The target is competence protein PilW from Thermus: MAEKGLRLSGTLLGPVSVAILESKEGYLVVPAGSPIPGTEAVVRQVEEGSVTLALKEETLNLSLVQAGGGQ

The starting nanobody, numbered sequentially along its chain: EVQLLESGGGLVQPGGSLRLSCAASGFTSENDVMYWVRQAPGKGPEWVSTIFQRTGKTYYADSVKGRFTISRDNSKNTLYLQMNSLRAEDTAVYYCAKVTINRGGNYPQYRGQGTLVTVSS

Predicted complex (target, then binder):
């Protein structure tokens, strides 16, 4: 994850939730259950503002960094 | 207004083939990502396949890899799912979906009403 420069840019919740990831090569739209292109990681679960990735036998979490208030 | 309309579902015997279509209308972008999901009776939704519009790269769930092929005809703005070697466990309502990446960080998500595929002897 860090070795690929990926960060979480957004999440979409739905029947199959989707992670929006940003890399040096652009955005990646990755539905839950799908491998992340160019990596060995799989999106395991997508929640509002966060995702859980499976990388081999490890579980990794990414969180969306939100700027500002007004919610 | 973006609309997605699935078609091509039906009743088929195990080992058979079907091709699903998803006609898209309204706004489209080279940054669209389109995908198929399915929901079998009594189960939760399952991701099936994704195609990235910009690169044409495709990805498949392990359960369908080697049997299903996702493709897109840009001249008709239509997404396809070719399903071969169908099995009873492929029985589900199949939905076409799309996410658009906009410059403002807005990611609209769209999906159709679904088309039923029944695989039965």
């Amino acid at each position: 994850m860090a070795e690929k420069g990926l960060r979480l840019s957004g999440t979409l919740l739905g029947p199959v939730s989707v992670a929006i990831l940003e890399s040096k090569e652009g955005y990646l739209v990755v539905p839950a259950g799908s491998p992340i292109p160019g990596t060995e990681a799989v999106v395991r679960q997508v929640e509002e503002g966060s995702v859980t990735l499976a990388l081999k036998e490890e579980t990794l979490n990414l969180s969306l960094v939100q700027a500002g208030g007004g919610q | 207004e973006v609309q997605l309309l699935e078609s091509g579902g039906g009743l088929v015997q195990p080992g058979g083939s079907l091709r699903l279509s998803c006609a898209a209308s309204g706004f489209t972008s080279e940054n669209d990502v389109m995908y198929w999901v399915r929901q079998a009776p009594g189960k939760g939704p399952e991701w099936v396949s994704t195609i990235f519009q910009r690169t044409g790269k495709t990805y498949y769930a392990d359960s369908v890899k080697g049997r299903f092929t996702i493709s897109r005809d840009n001249s008709k703005n239509t997404l396809y799912l070719q399903m071969n070697s169908l099995r009873a466990e492929d029985t589900a309502v199949y939905y076409c979906a799309k996410v658009t990446i906009n410059r403002g960080g807005n990611y609209p998500q769209y999906r159709g009403q679904g088309t039923l595929v029944t695989v039965s002897s």

All structures and binding outcomes here are computational estimates, and none has been measured.

## Candidate 1: position 107

Mutating Y to L at position 107, in CDR3, reduces predicted binding relative to the starting design, our first incumbent. The binder's Y107 hydrogen-bonds to target S9 and rests against target L12 and I20. Leucine is hydrophobic but lacks the flat ring, which may suit this patch better. The candidate has no reliable bound model, so its new contacts are unknown, and Y107 stays.

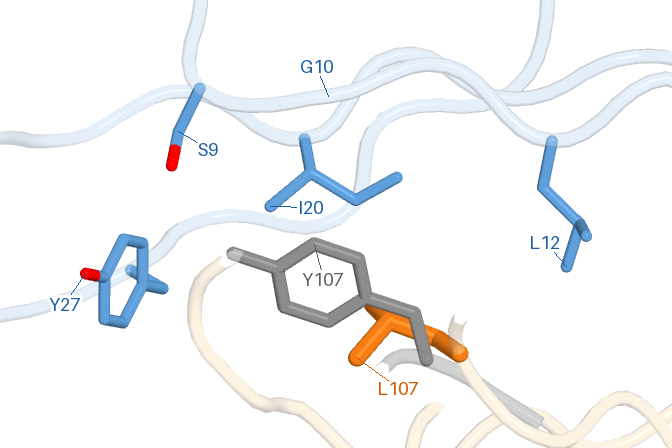
Y to L at position 107, with the old side chain in gray, the new one in orange, and target S9, G10, L12, I20 and Y27 in blue. In every panel, a dashed line is a polar contact in that particular model; the text goes by what most predictions agree on, which may be fewer bonds.

## Candidate 2: position 101

The model says that I to P at position 101 weakens the interface. In the incumbent, this CDR3 isoleucine lies against target Y27 and V29. Proline has less reach and restricts the backbone, so it could cost packing or distort the loop. Without a dependable pose, neither explanation can be checked, and the mutation is dropped.

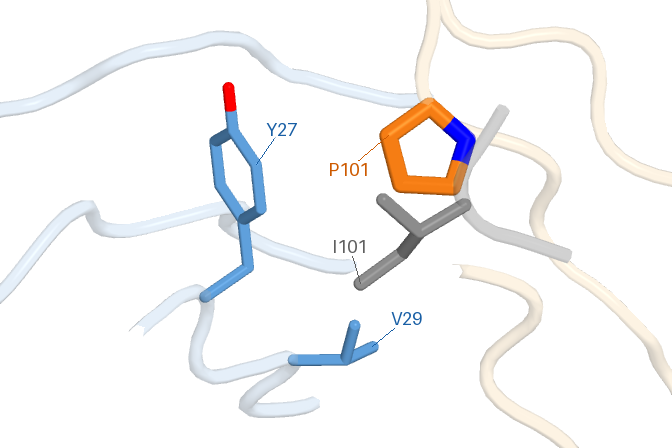
I to P at position 101, beside target Y27 and V29.

## Candidate 3: positions 33, 52 and 109

The predicted consequence of V to I at position 33, F to L at position 52 and Q to M at position 109 is weakened binding. The original residues, one in each CDR, touch target V29, P37 and L12, respectively. Hydrophobic replacements look reasonable for these partners, yet the complex cannot be modelled with confidence. No single mutation can be blamed, and all three are discarded.

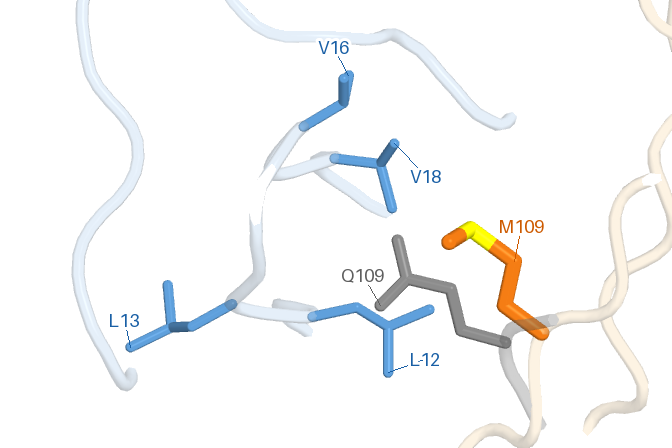
Q to M at position 109, with target L12, L13, V16 and V18.

## Candidate 4: position 107

With Y to W at position 107, the candidate is predicted to perform worse than the incumbent, which stays. Tryptophan keeps an aromatic surface where the tyrosine meets target L12 and I20, but is bulkier and lacks the hydroxyl. No convincing pose emerges. Aromatic character alone seems insufficient, perhaps because the double ring fits poorly.

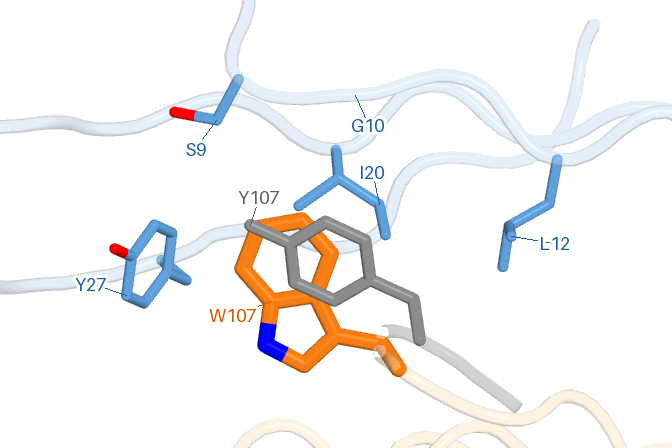
Y to W at position 107, near target S9, L12, I20 and Y27.

## Candidate 5: positions 101, 107 and 109

The binder bearing I to Y at position 101, Y to W at position 107 and Q to F at position 109 is expected to engage the target less tightly than the incumbent. The original CDR3 residues cover target L12, I20, Y27 and V29. Enlarging all three may crowd that surface, although their placement is uncertain. The tryptophan is already unfavorable alone, so this rejected set says little about the other two mutations.

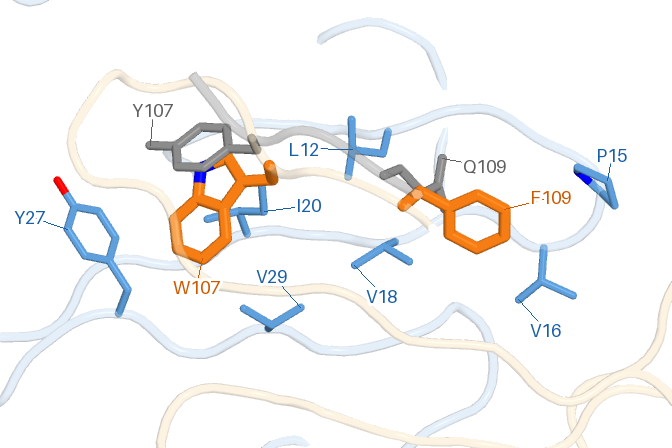
Y to W at position 107 and Q to F at position 109, with target residues including L12, V18, I20 and Y27.

## Candidate 6: position 109

Next comes Q to L at position 109, which gives about as tight a predicted binder as the incumbent. Both side chains pack against target L12, while the binder's framework R111 loses its contact with target P15. A more hydrophobic residue at this CDR3 position brings no evident gain, so Q109 remains.

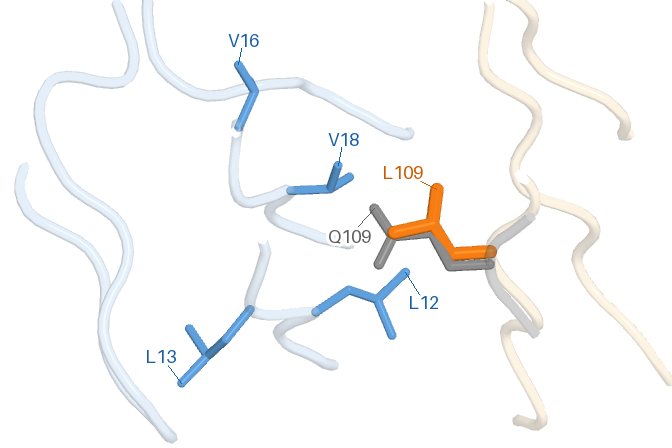
Q to L at position 109, with target L12, L13, V16 and V18.

## Candidate 7: position 50

What T to I at position 50 does to predicted binding is reduce it. This CDR2 threonine only grazes target P31. A larger hydrophobic side chain could in principle close the gap, but the candidate has no trustworthy pose. Isoleucine may instead disturb neighboring binder residues, and T50 is kept.

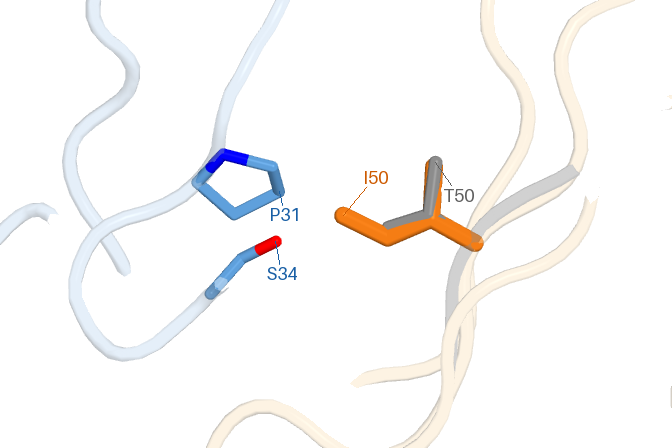
T to I at position 50, overlaid on the incumbent's pose beside target P31 and S34.

## Candidate 8: positions 33, 99 and 101

According to the model, combining V to F at position 33, V to L at position 99 and I to V at position 101 weakens the interface. All three original residues converge on target V29, with binder V99 also reaching target L12 and binder I101 reaching target Y27. Resizing them together may spoil a close fit, but the bound structure is too uncertain to show how. The incumbent stands.

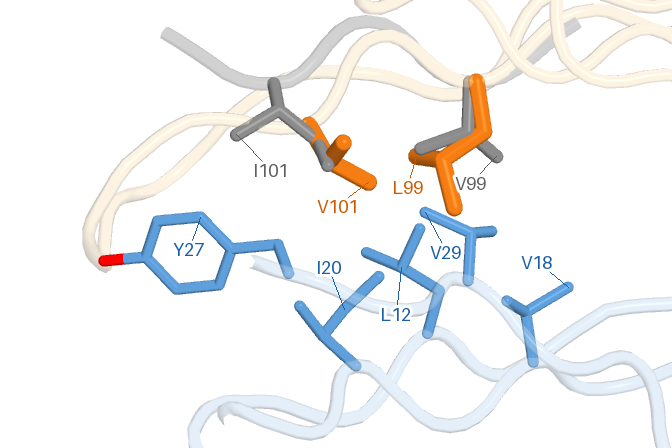
V to L at position 99 and I to V at position 101, overlaid on the incumbent's pose with target L12, V18, I20, Y27 and V29.

## Candidate 9: positions 33, 52 and 107

The computed consequence of V to L at position 33, F to R at position 52 and Y to H at position 107 is weaker binding. The new contacts cannot be assigned reliably. Arginine brings charge to a position facing target P37, and histidine brings polarity to one facing target L12 and I20. Either could be costly, as could the larger leucine near target V29, and none is carried forward.

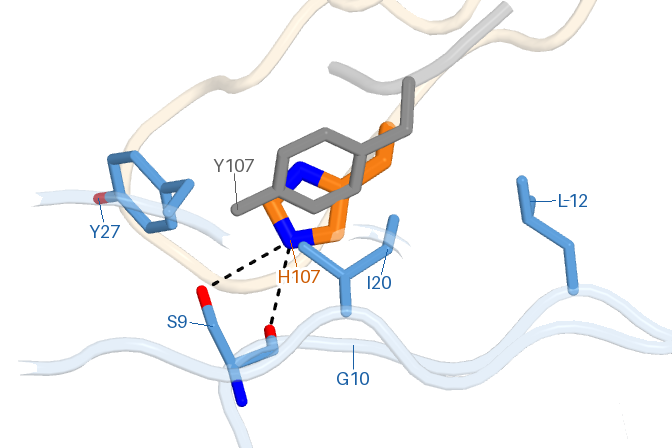
Y to H at position 107, near target S9, L12, I20 and Y27.

## Candidate 10: position 107

The candidate with Y to V at position 107 fares worse than the incumbent in the prediction and is set aside. Valine is short and branches close to the backbone, so it probably cannot span target L12 and I20 as the tyrosine ring does. There is no firm pose to confirm this.

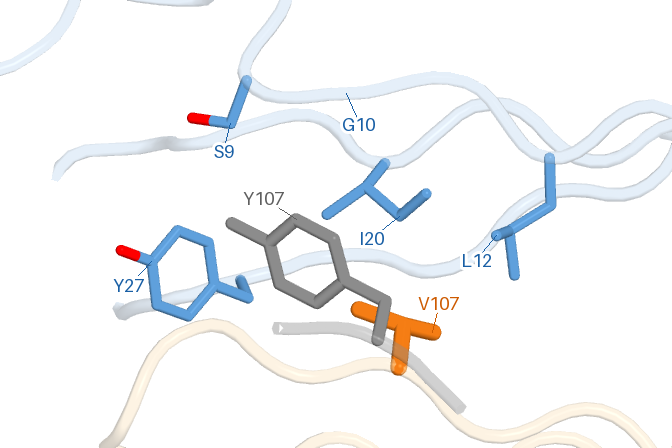
Y to V at position 107, near target S9, L12, I20 and Y27.

## Candidate 11: position 107

With Y to S at position 107, the binder is expected to hold the target less tightly than the incumbent does. Serine retains a hydroxyl, but places it much nearer the backbone and offers little surface to target L12 and I20. Its contacts are unresolved, though the result suggests that a hydroxyl cannot stand in for the ring. Y107 stays.

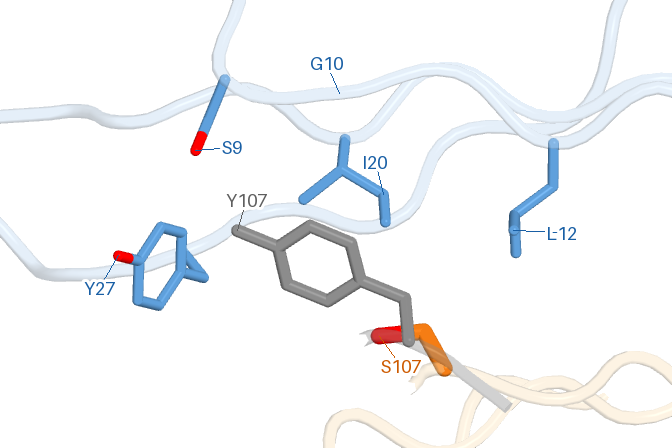
Y to S at position 107, near target S9, L12, I20 and Y27.

## Candidate 12: position 52

Here the mutation is F to Y at position 52, and the result is a far tighter predicted binder than the incumbent. The CDR2 ring still rests on target P37, and the tyrosine adds a hydrogen bond to the backbone of target V29. The added hydroxyl plausibly anchors the loop to a target strand at no cost in packing.

Elsewhere, binder Y59 gains contact with target P35, binder Y107 shifts its hydrogen bond to the backbone of target S9, and binder R111 leaves target P15. This candidate becomes the incumbent.

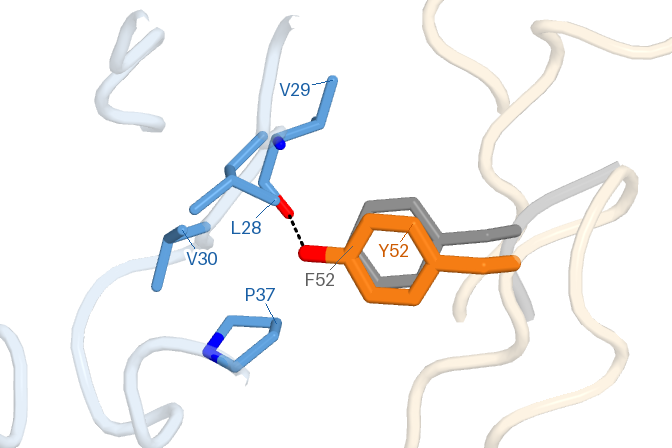
F to Y at position 52, with target L28, V29, V30 and P37.

## Candidate 13: position 59

The model says that Y to F at position 59 leaves the interface about as strong as the new incumbent's. This CDR2 tyrosine lies against target P35 and P37, whereas phenylalanine keeps only P37. The hydroxyl and the P35 contact therefore appear dispensable, but with no clear gain, Y59 is retained.

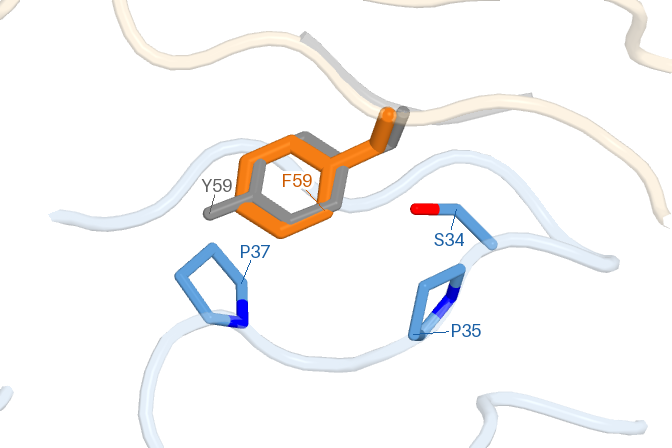
Y to F at position 59, beside target S34, P35 and P37.

## Candidate 14: position 59

The predicted consequence of Y to H at position 59 is greatly weakened binding, so the incumbent stays. Like phenylalanine, histidine keeps target P37 and loses P35. This time, however, binder W47 also loses target G33, and binder Y52 loses target P37. The smaller, more polar ring may be a poorer partner for proline and a poorer support for its binder neighbors.

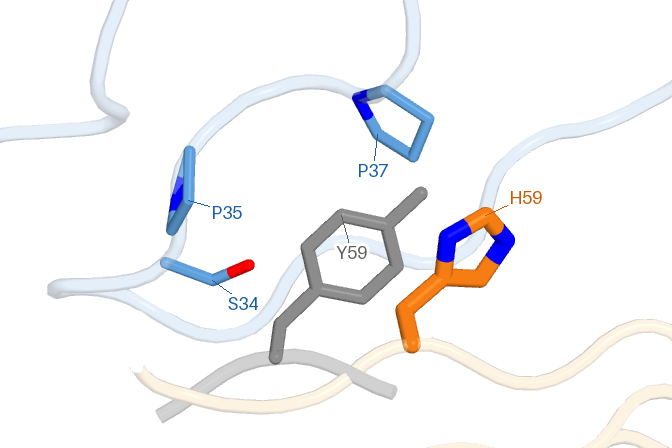
Y to H at position 59, beside target S34, P35 and P37.

## Candidate 15: position 52

Mutating Y to R at position 52 sharply reduces predicted binding. Both the hydrogen bond to the target V29 backbone and the packing against target P37 disappear, and arginine merely brushes target Y27 and L28. Binder Y107 also stops packing against target S9. A flexible, charged chain apparently cannot replace a ring that both packs and positions a hydroxyl, so Y52 is kept.

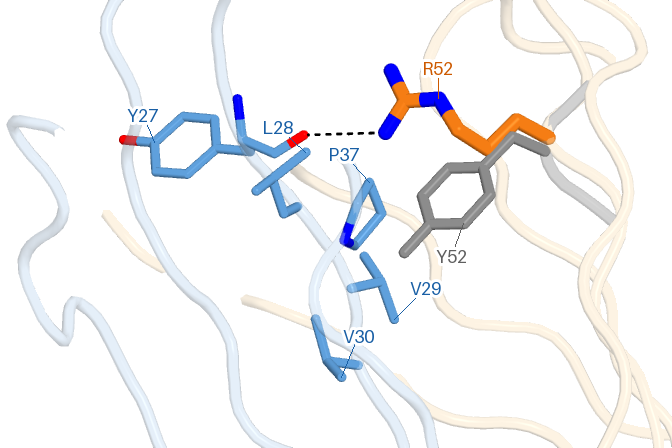
Y to R at position 52, with target Y27, L28, V29, V30 and P37.

## Candidate 16: positions 59, 101 and 107

With Y to I at position 59, I to L at position 101 and Y to T at position 107, the candidate is predicted to perform far worse than the incumbent. Binder I59 gives up packing against target P35 and P37, only skimming S34 and P35. Binder L101 keeps target Y27 and V29 but loses I20.

Binder T107 retains target L12 and I20 but loses S9 and Y27, and binder Q109 comes away from target L12. Thinner packing across both loops probably explains the decline, though each mutation's share is unknown. The set is rejected.

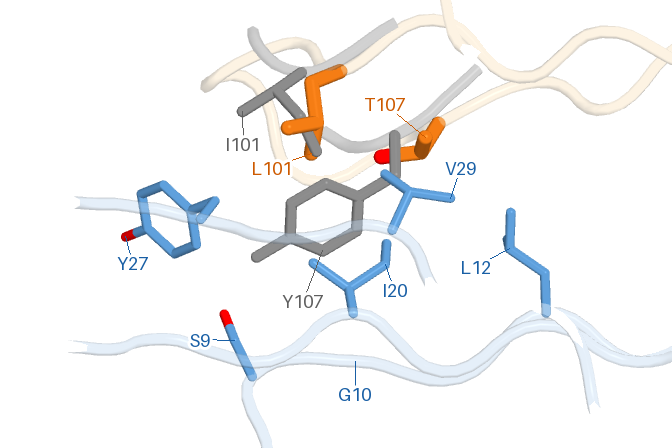
Y to T at position 107 and I to L at position 101, with target S9, L12, I20, Y27 and V29.

## Candidate 17: positions 57, 102 and 107

The binder bearing K to F at position 57, N to D at position 102 and Y to F at position 107 is predicted to engage the target more tightly than the incumbent. Neither position 57 in CDR2 nor position 102 in CDR3 makes a persistent target contact, before or after. Binder F107 keeps its ring against target I20 and Y27, while losing L12 and the contacts with S9, including the backbone hydrogen bond.

These contacts do not explain the gain, and no one mutation can take the credit. All three pass into the new incumbent.

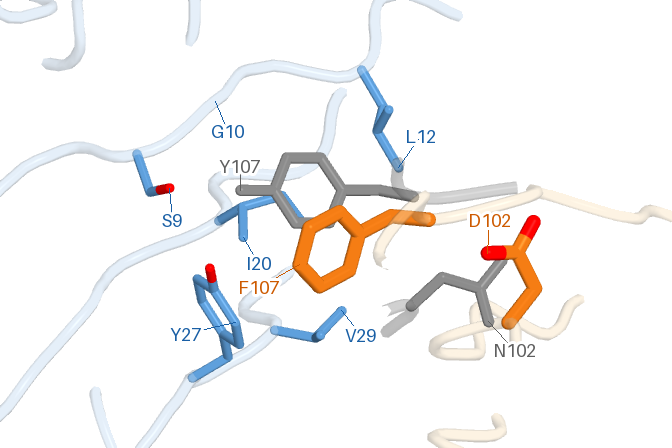
Y to F at position 107 and N to D at position 102, with target S9, L12, I20, Y27 and V29.

## What the target wants from a binder

The best design overall carries F to Y at position 52, K to F at position 57, N to D at position 102 and Y to F at position 107. Its interface is modelled with confidence, and its predicted binding is far better than the starting design's.

Its sequence is: EVQLLESGGGLVQPGGSLRLSCAASGFTSENDVMYWVRQAPGKGPEWVSTIYQRTGFTYYADSVKGRFTISRDNSKNTLYLQMNSLRAEDTAVYYCAKVTIDRGGNFPQYRGQGTLVTVSS

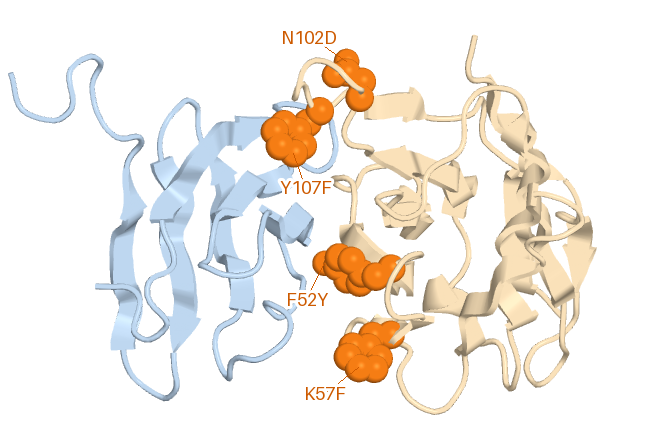
The whole final complex, with the target in pale blue, the binder in pale orange and the side chains that differ from the start as orange spheres.

The predictions favor a largely hydrophobic binding face with a well-placed hydrogen bond. The clearest preference is for tyrosine at binder position 52, which packs against target P37 and bonds to the backbone of target V29. At position 59, tyrosine or phenylalanine suits the target's proline-rich loop. Position 107 also appears to prefer a six-membered aromatic ring, laid against target I20 and Y27; its hydroxyl is dispensable, at least alongside binder F57 and D102.

Around these rings, the best design keeps aliphatic V33, V99 and I101 over target L12, Y27 and V29, and position 109 tolerates glutamine or leucine against target L12. Binder Y35 and W47 cover the target stretch from P31 to P35, while binder V37 and P45 meet target V16 and P15. These four are never varied, so their preferences remain untested.

The predictions argue against arginine at position 52, histidine at 59, isoleucine at 50, proline at 101, and leucine, valine, serine or tryptophan at 107. They also disfavor the tested combinations that resize several side chains around target V29, suggesting that fit matters more here than added hydrophobic bulk.